# Designing a minibinder against a bacterial hemerythrin-like protein

A phenylalanine stands out on the helical surface considered here, a large aromatic ring among aliphatic and charged neighbours. It belongs to the target, a bacterial hemerythrin-like domain-containing protein.

Target sequence: MADFDTLYEQNHRIGEMANVLSFLIKDRQMCDADITCKLFFQYVNAVNEHLDLEERTLYKPLLTHSATRKLAENFLGGSAEIKRVFKQYVRHWCKNNELHIKDHQEFLDDTNKMFELIWNRIVDESEKLYPAVKKAEARAA

Starting minibinder, 69 residues: SEEARRRFEEALEAIGAGDLEAAILFLAPVLGPNEDGEHPFTDEMIEFLIDRLRDPGVAEIFRELLRER

Folding the sequences together gives this model.
Amino acid sequence: MADFDTLYEQNHRIGEMANVLSFLIKDRQMCDADITCKLFFQYVNAVNEHLDLEERTLYKPLLTHSATRKLAENFLGGSAEIKRVFKQYVRHWCKNNELHIKDHQEFLDDTNKMFELIWNRIVDESEKLYPAVKKAEARAA
Amino acid sequence: SEEARRRFEEALEAIGAGDLEAAILFLAPVLGPNEDGEHPFTDEMIEFLIDRLRDPGVAEIFRELLRER
């Protein structure tokens, strides 16, 4: 049985971390602050933990029914893509658990693309994924 | 110090004006050590500022960061 209270809380926290980071990273000097790097890795870890919780708890009932199998496969594919993007991003911008920014504008562009990717995922979860899971769980109950 | 007190009062004014960006830009660096490796503000002083933020989600992010320093 999915724990939607936890999932919604994770989504809210992820969104608020991105909001704080968005203000911090506009200032080049703030990108060098230890707290910016710390919050950044907390954001990445929070997104991965959220996706992992969804993988453990949401998809089985959707995958076993033809009407919802494609929806589940699309969200699982999106989860894998987000994890791949995060790995590439960390490899490019992080060294020794610190941000290594050679080009501030490039960093902003890449980071804002990552924030948009996650925001779009959060919206799709609320609009498409969670309602489908709730319906599937209500049928099984 | 007099400089630290002045900066703290400026942060309070920004928070009171609803200037979230200015508040975030003050709070982030003071959670870490200054150039001398010291923390210019106590946890209690930082918590005082956080409690006055008008955005509860942002405030909770900073509370978590404070607890981990």
């Amino acid at each position: 049985m999915a724990d939607f209270d936890t999932l919604y809380e994770q989504n809210h926290r992820i969104g608020e971390m991105a909001n704080v980071l968005s203000f911090l990273i506009k200032d080049r000097q703030m990108c060098d602050a230890d707290i910016t790097c710390k919050l950044f890795f907390q954001y990445v870890n929070a997104v991965n933990e959220h996706l992992d919780l969804e993988e453990r708890t949401l998809y089985k009932p959707l995958l076993t029914h033809s009407a919802t199998r494609k929806l589940a496969e699309n969200f699982l594919g999106g989860s894998a893509e987000i994890k791949r993007v995060f790995k590439q991003y960390v490899r490019h911008w992080c060294k020794n658990n610190e941000l290594h920014i050679k080009d501030h504008q490039e960093f902003l562009d890449d980071t804002n693309k990552m924030f948009e990717l996650i925001w779009n995922r959060i919206v799709d979860e609320s609009e498409k994924l969670y309602p489908a899971v709730k319906k599937a769980e209500a049928r099984a109950a | 110090s007099e400089e630290a007190r002045r900066r703290f009062e400026e942060a309070l004014e920004a928070i009171g004006a609803g200037d979230l960006e200015a508040a975030i830009l003050f709070l982030a660096p003071v959670l870490g050590p200054n150039e001398d490796g010291e923390h210019p503000f106590t946890d209690e002083m930082i918590e005082f500022l956080i409690d006055r933020l008008r955005d509860p989600g942002v405030a909770e992010i900073f509370r978590e960061l404070l607890r981990e320093r």

Every structure and every shift in binding described here comes from prediction, not measurement. Each mutant is made from, and compared with, the best design so far, called the baseline.

## 1. I61V + E64K

Two substitutions in the binder's fourth helix shorten Ile61 and reverse the charge of Glu64. The starting design has no reliable placement on the target, so neither residue has assignable contacts. The mutant comes out behind in the prediction. Its placement is also uncertain, leaving the loss unexplained.

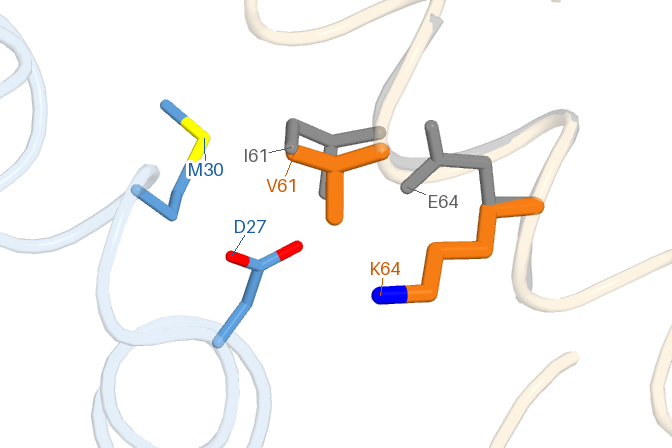
I61V + E64K near target Asp27 and Met30, with the old binder laid onto the new pose, old side chains in gray, new ones in orange and target residues in blue. Each close-up shows one of several predicted models, with close polar atoms joined by dashes; the text counts only contacts that most of the models share.

## 2. E21W + I61M

Glu21 in the binder's second helix becomes a bulky tryptophan and Ile61 a flexible methionine, with neither old residue's partners known. Predicted affinity decreases. No dependable binding mode emerges to show which substitution is responsible.

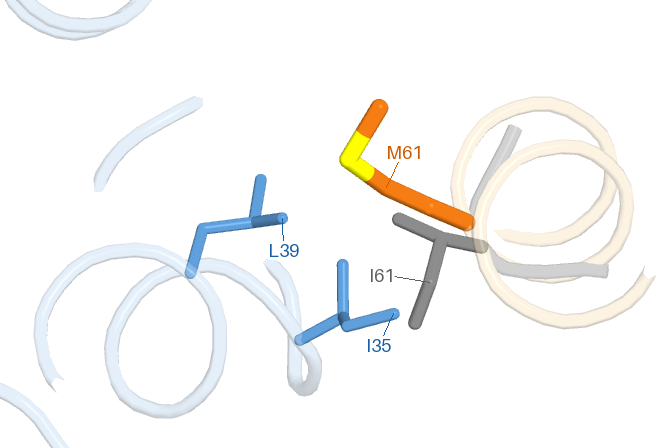
I61M with target Ile35 and Leu39, the old binder laid onto the new pose.

## 3. A28F + G57V

The binder gains hydrophobic bulk at Ala28 in helix 2 and Gly57 in helix 4, both without established contacts. Predicted affinity is lower than the baseline's. The complex remains too uncertain to supply a reason.

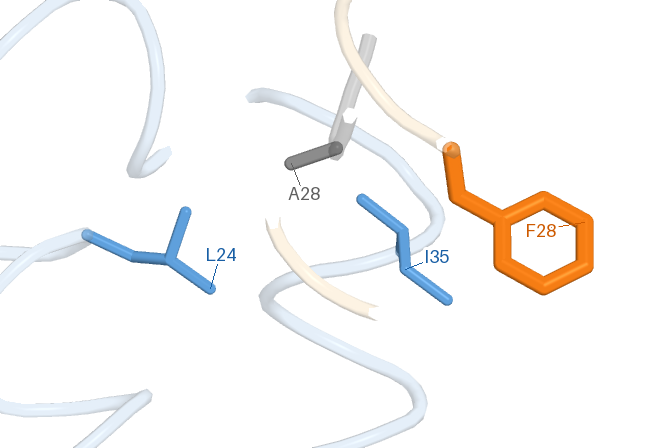
A28F with target Leu24 and Ile35.

## 4. L20E + L25R

Two leucines in binder helix 2, their partners unknown, give way to charged residues. This mutant falls behind in the prediction and finds no settled position. Losing hydrophobic surface may be the cost, though no contacts confirm it.

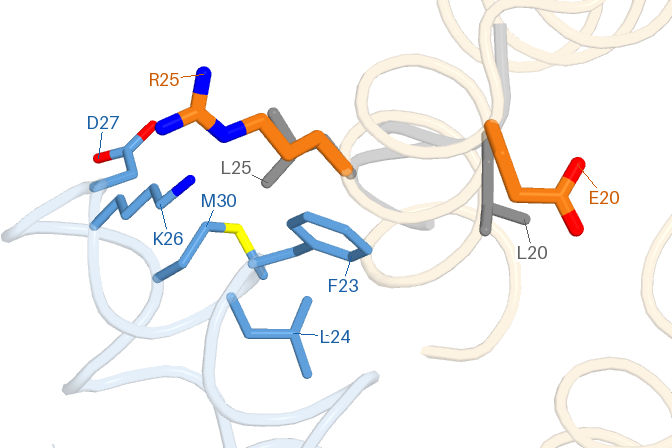
L20E + L25R with target Phe23, Leu24, Lys26, Asp27 and Met30.

## 5. L20P + L25Q

The same leucines become proline and glutamine. Predicted affinity decreases, and the starting design remains the baseline. Placement is again unresolved. Both pairs tried here remove large nonpolar side chains, and proline might also disturb the helix.

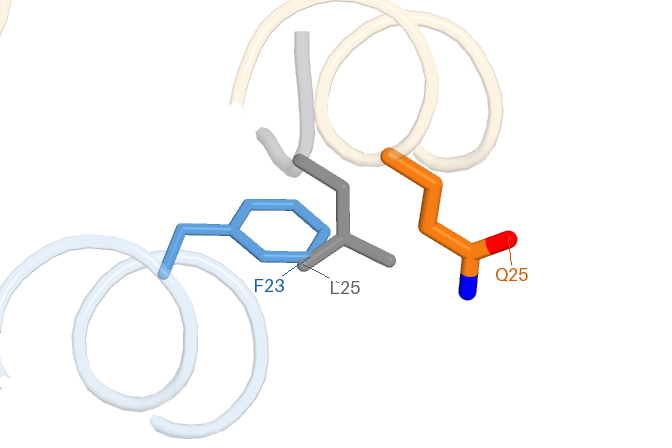
L25Q with target Phe23, the old binder laid onto the new pose.

## 6. L25V + H39Y

Binder Leu25 shrinks to valine, and His39 in a loop becomes tyrosine, with no earlier contacts known for either. The mutant comes out ahead in the prediction and becomes the baseline.

The binder now has a defined position, with Val25 against target Met30 and Tyr39 making no consistent contact. A compact nonpolar side chain may suit that methionine better than leucine, arginine or glutamine, but an indirect contribution from Tyr39 cannot be excluded.

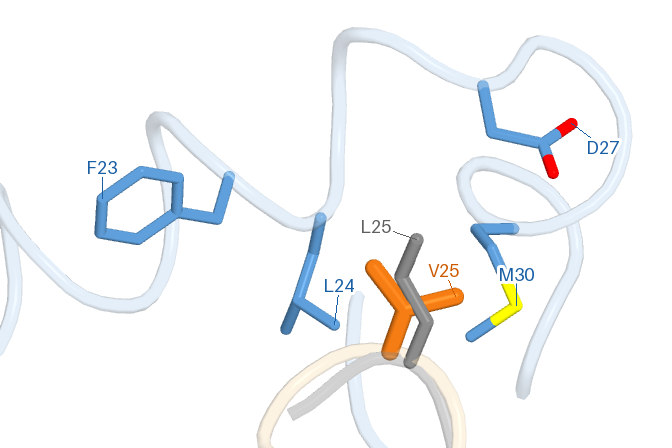
L25V with target Phe23, Leu24, Asp27 and Met30.

## 7. E68D

Glu68, near the end of binder helix 4, has a backbone hydrogen bond with target Lys38. Shortening it to aspartate leaves predicted affinity about the same, and the baseline keeps glutamate. Asp68 hydrogen-bonds to target Gln42 instead, suggesting an even trade of polar contacts.

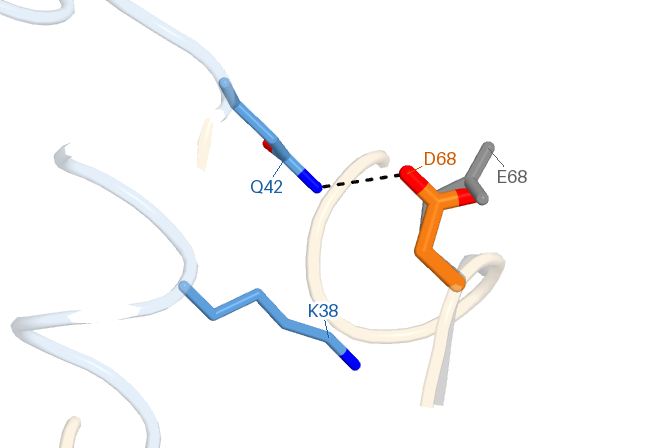
E68D with target Lys38 and Gln42.

## 8. L20E + P33N

Binder Leu20, which has no regular target partner, becomes glutamate, while loop residue Pro33, resting on target Asp34, becomes asparagine. Predicted affinity decreases sharply, and the binder loses its defined position. A looser loop or a new charge on helix 2 could each be responsible.

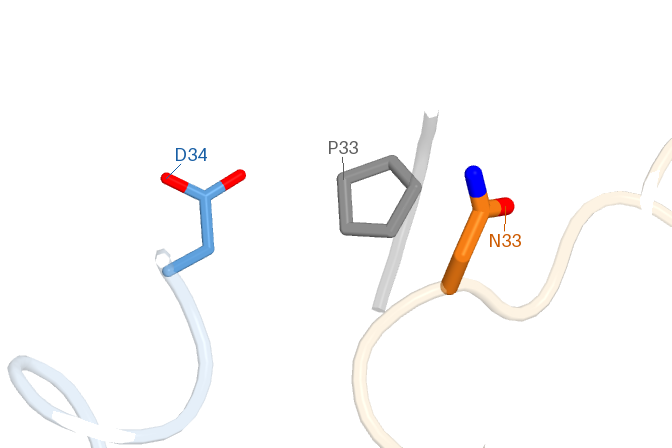
P33N with target Asp34.

## 9. A11V + P29R

Ala11 in binder helix 1 has no persistent target contact, whereas Pro29 in helix 2 lies against target Met30. With valine and arginine in their places, predicted affinity increases, and both are carried forward.

Arg29 keeps the Met30 contact and adds a salt bridge to target Asp27, while binder Ala28 now also meets Met30. Arginine plausibly suits this spot because its aliphatic stem can cover methionine as its charged tip reaches aspartate. Val11 gains no target partner, but this mutant cannot apportion the credit.

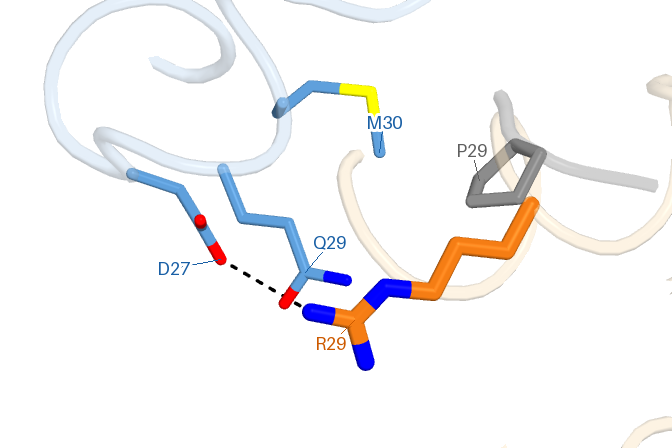
P29R with target Asp27, Gln29 and Met30.

## 10. I24R + L31V

In binder helix 2, Ile24 sits against target Phe23 and Leu24, and Leu31 against target Ile35. Replacing them with arginine and valine puts the mutant far behind in the prediction, with no reliable placement. Charge on a hydrophobic patch and a shorter reach toward Ile35 are both plausible causes.

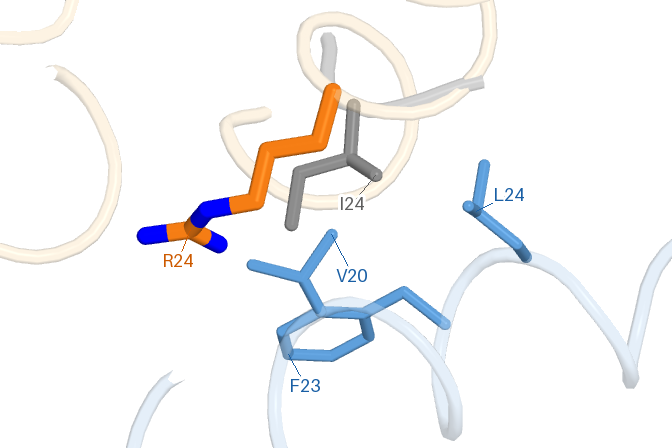
I24R with target Val20, Phe23 and Leu24.

## 11. I24L + I61L

Two binder isoleucines become leucine: Ile24, on target Phe23 and Leu24, and Ile61, nestled among target Glu16, Met17, Val20 and Leu39. Predicted affinity is much lower, and the binding mode becomes uncertain. Leucine preserves size and hydrophobicity but branches differently, so shape probably matters at one or both positions.

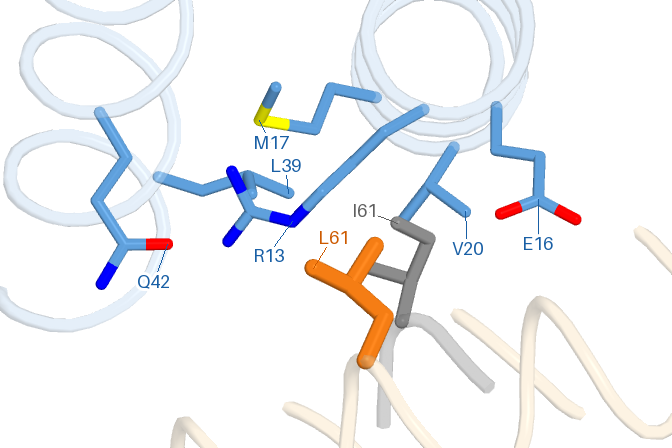
I61L with target Arg13, Glu16, Met17, Val20, Leu39 and Gln42.

## 12. E68D

This substitution returns on the current baseline, where binder Glu68 hydrogen-bonds to target Gln42. Predicted affinity is essentially unchanged, so Glu68 stays. Aspartate makes the same bond, suggesting that either length of acidic side chain serves.

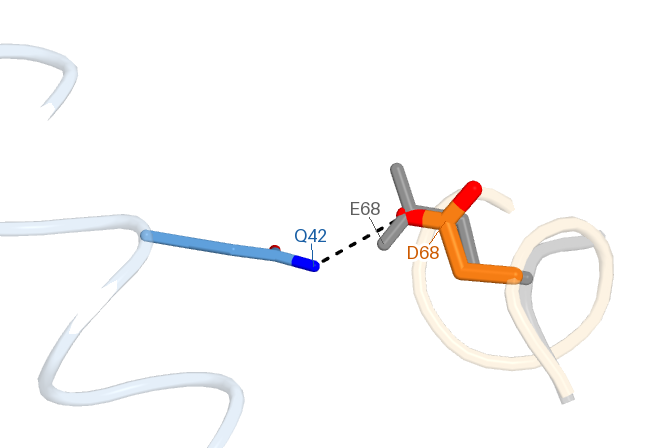
E68D with target Gln42.

## 13. E60D + I61L

Binder Glu60, without a stable target contact, becomes aspartate, and Ile61, touching target Glu16, Met17, Val20 and Leu39, again becomes leucine. The mutant comes out far behind in the prediction and cannot be placed reliably. Two large losses now share I61L, which casts suspicion on it, although neither isolates it.

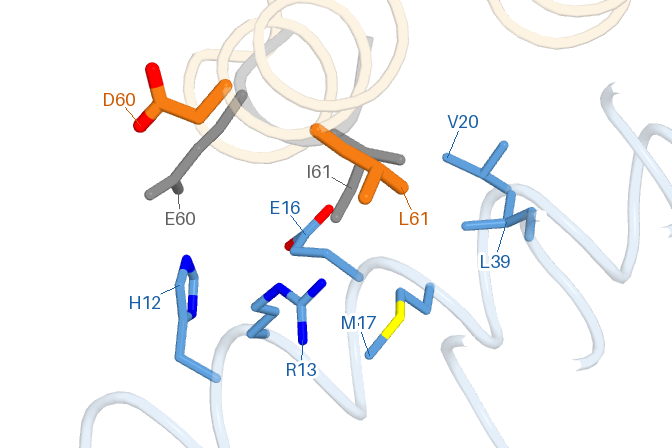
E60D + I61L with target His12, Arg13, Glu16, Met17, Val20 and Leu39.

## 14. E21Q

Binder Glu21, which leans on target Phe23, exchanges its carboxylate for a neutral amide. Predicted affinity increases greatly, making this the new baseline.

Gln21 still touches Phe23, now hydrogen-bonds to its backbone, and also contacts target Lys26. The likely advantage is that an amide can donate a hydrogen bond to a backbone carbonyl, which a carboxylate cannot. Removing negative charge near target Asp27 may help too.

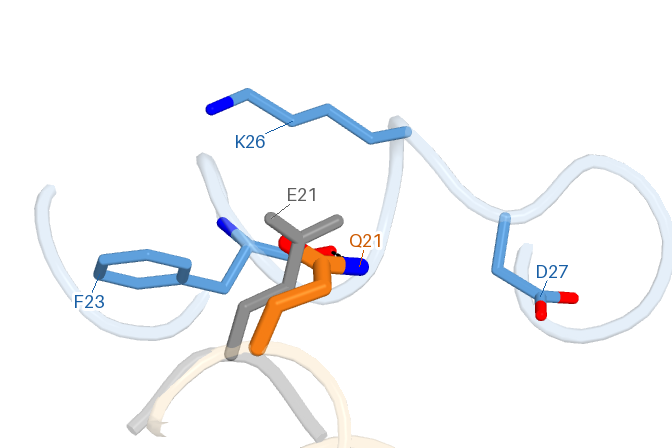
E21Q with target Phe23, Lys26 and Asp27.

## 15. Q21E + P33N

Binder Gln21, bonded to the target's Phe23 backbone and touching Lys26, reverts to glutamate, while Pro33, now without a consistent partner, becomes asparagine. Predicted affinity is far lower.

Glu21 retains only its packing against Phe23, binder Leu20 loses its contact with that residue, and Asn33 just grazes target Asp34. Undoing the previous gain could explain the loss, so the cost of P33N remains unclear.

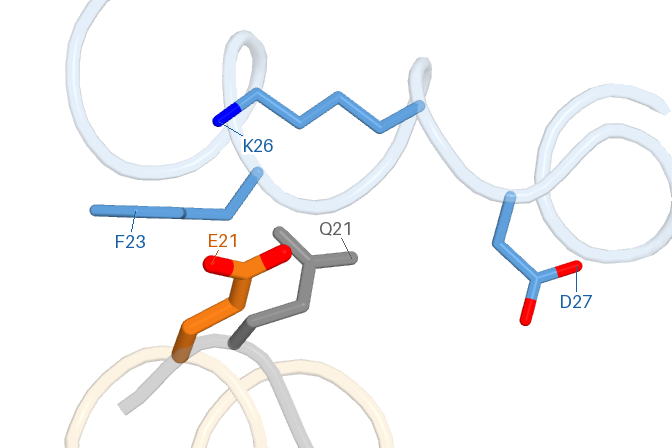
Q21E with target Phe23, Lys26 and Asp27.

## 16. V11A

Binder Val11, which makes no lasting contact with the target, returns to alanine. The mutant comes out behind in the prediction, so valine stays.

Ala11 has no target partner either, yet contacts shift elsewhere. Binder Val25 moves from target Asp27 to Met30, binder Ala28 leaves Met30, and binder Glu68 gains a salt bridge to target Lys38. Valine therefore seems to help indirectly, perhaps by supporting the arrangement of the binder's helices.

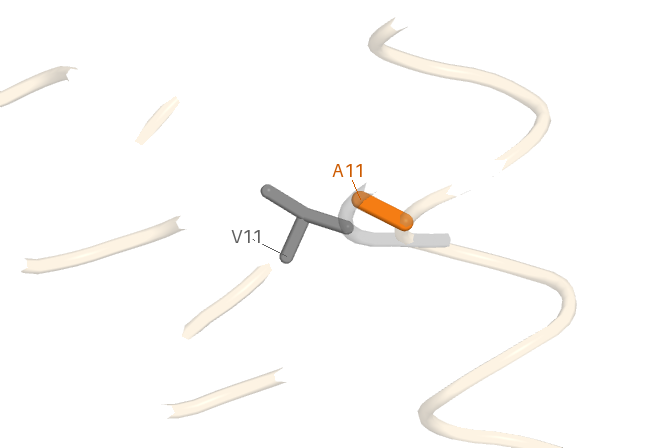
V11A, with no target residue close enough to be drawn.

## 17. L20E + Q21E

Binder Leu20 and Gln21 both touch target Phe23, with Gln21 also bonding to its backbone and contacting Lys26. When both become glutamate, predicted affinity decreases steeply.

Both glutamates still meet Phe23, Glu21 forms a salt bridge with Lys26, and binder Ile24 gains contact with target Val20. These additions apparently cannot offset the missing backbone hydrogen bond and the cost of placing carboxylates against a nonpolar ring.

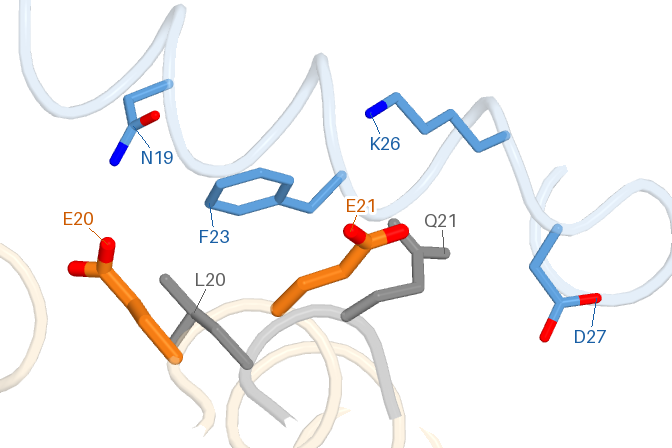
L20E + Q21E with target Asn19, Phe23, Lys26 and Asp27.

## The resulting design

The best design is mutant 14, which carries A11V + E21Q + L25V + P29R + H39Y. Its predicted affinity is far higher than the starting design's, and its interface is modelled with confidence.

Final sequence: SEEARRRFEEVLEAIGAGDLQAAIVFLARVLGPNEDGEYPFTDEMIEFLIDRLRDPGVAEIFRELLRER

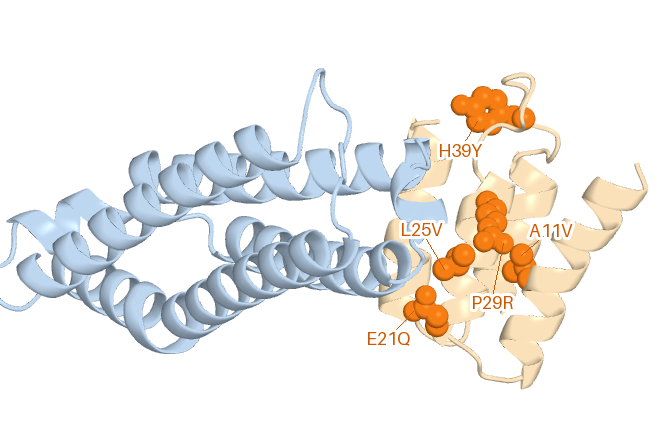
The whole final complex, with the target in pale blue, the binder in pale orange and side chains that differ from the start as orange spheres.

## What this target wants

The predictions favor a hydrophobic face on two binder helices, edged with polar contacts. On helix 2, the clearest preference is for glutamine over glutamate at position 21, where it bonds to the target's Phe23 backbone. Leu20 and Ile24 cover Phe23, while Ala28 and Leu31 meet the target's Met30 and Ile35 patch. Compact Val25 and positively charged Arg29 sit by target Asp27, though each was gained alongside another substitution.

On helix 4, the favored design places Ile61 among target Glu16, Met17, Val20 and Leu39, flanked by the binder's nonpolar Val58, Phe62 and Leu65. Binder Glu60, Glu64 and Glu68 reach target His12, Arg13 and Gln42 respectively, and position 68 accepts aspartate about equally well. Away from the interface, valine is preferred to alanine at binder position 11.

The predictions argue against an acid at binder position 21 and, on evidence from paired substitutions only, against charge at 20 or 24, polar residues at 25, or replacing Ile61, even with leucine.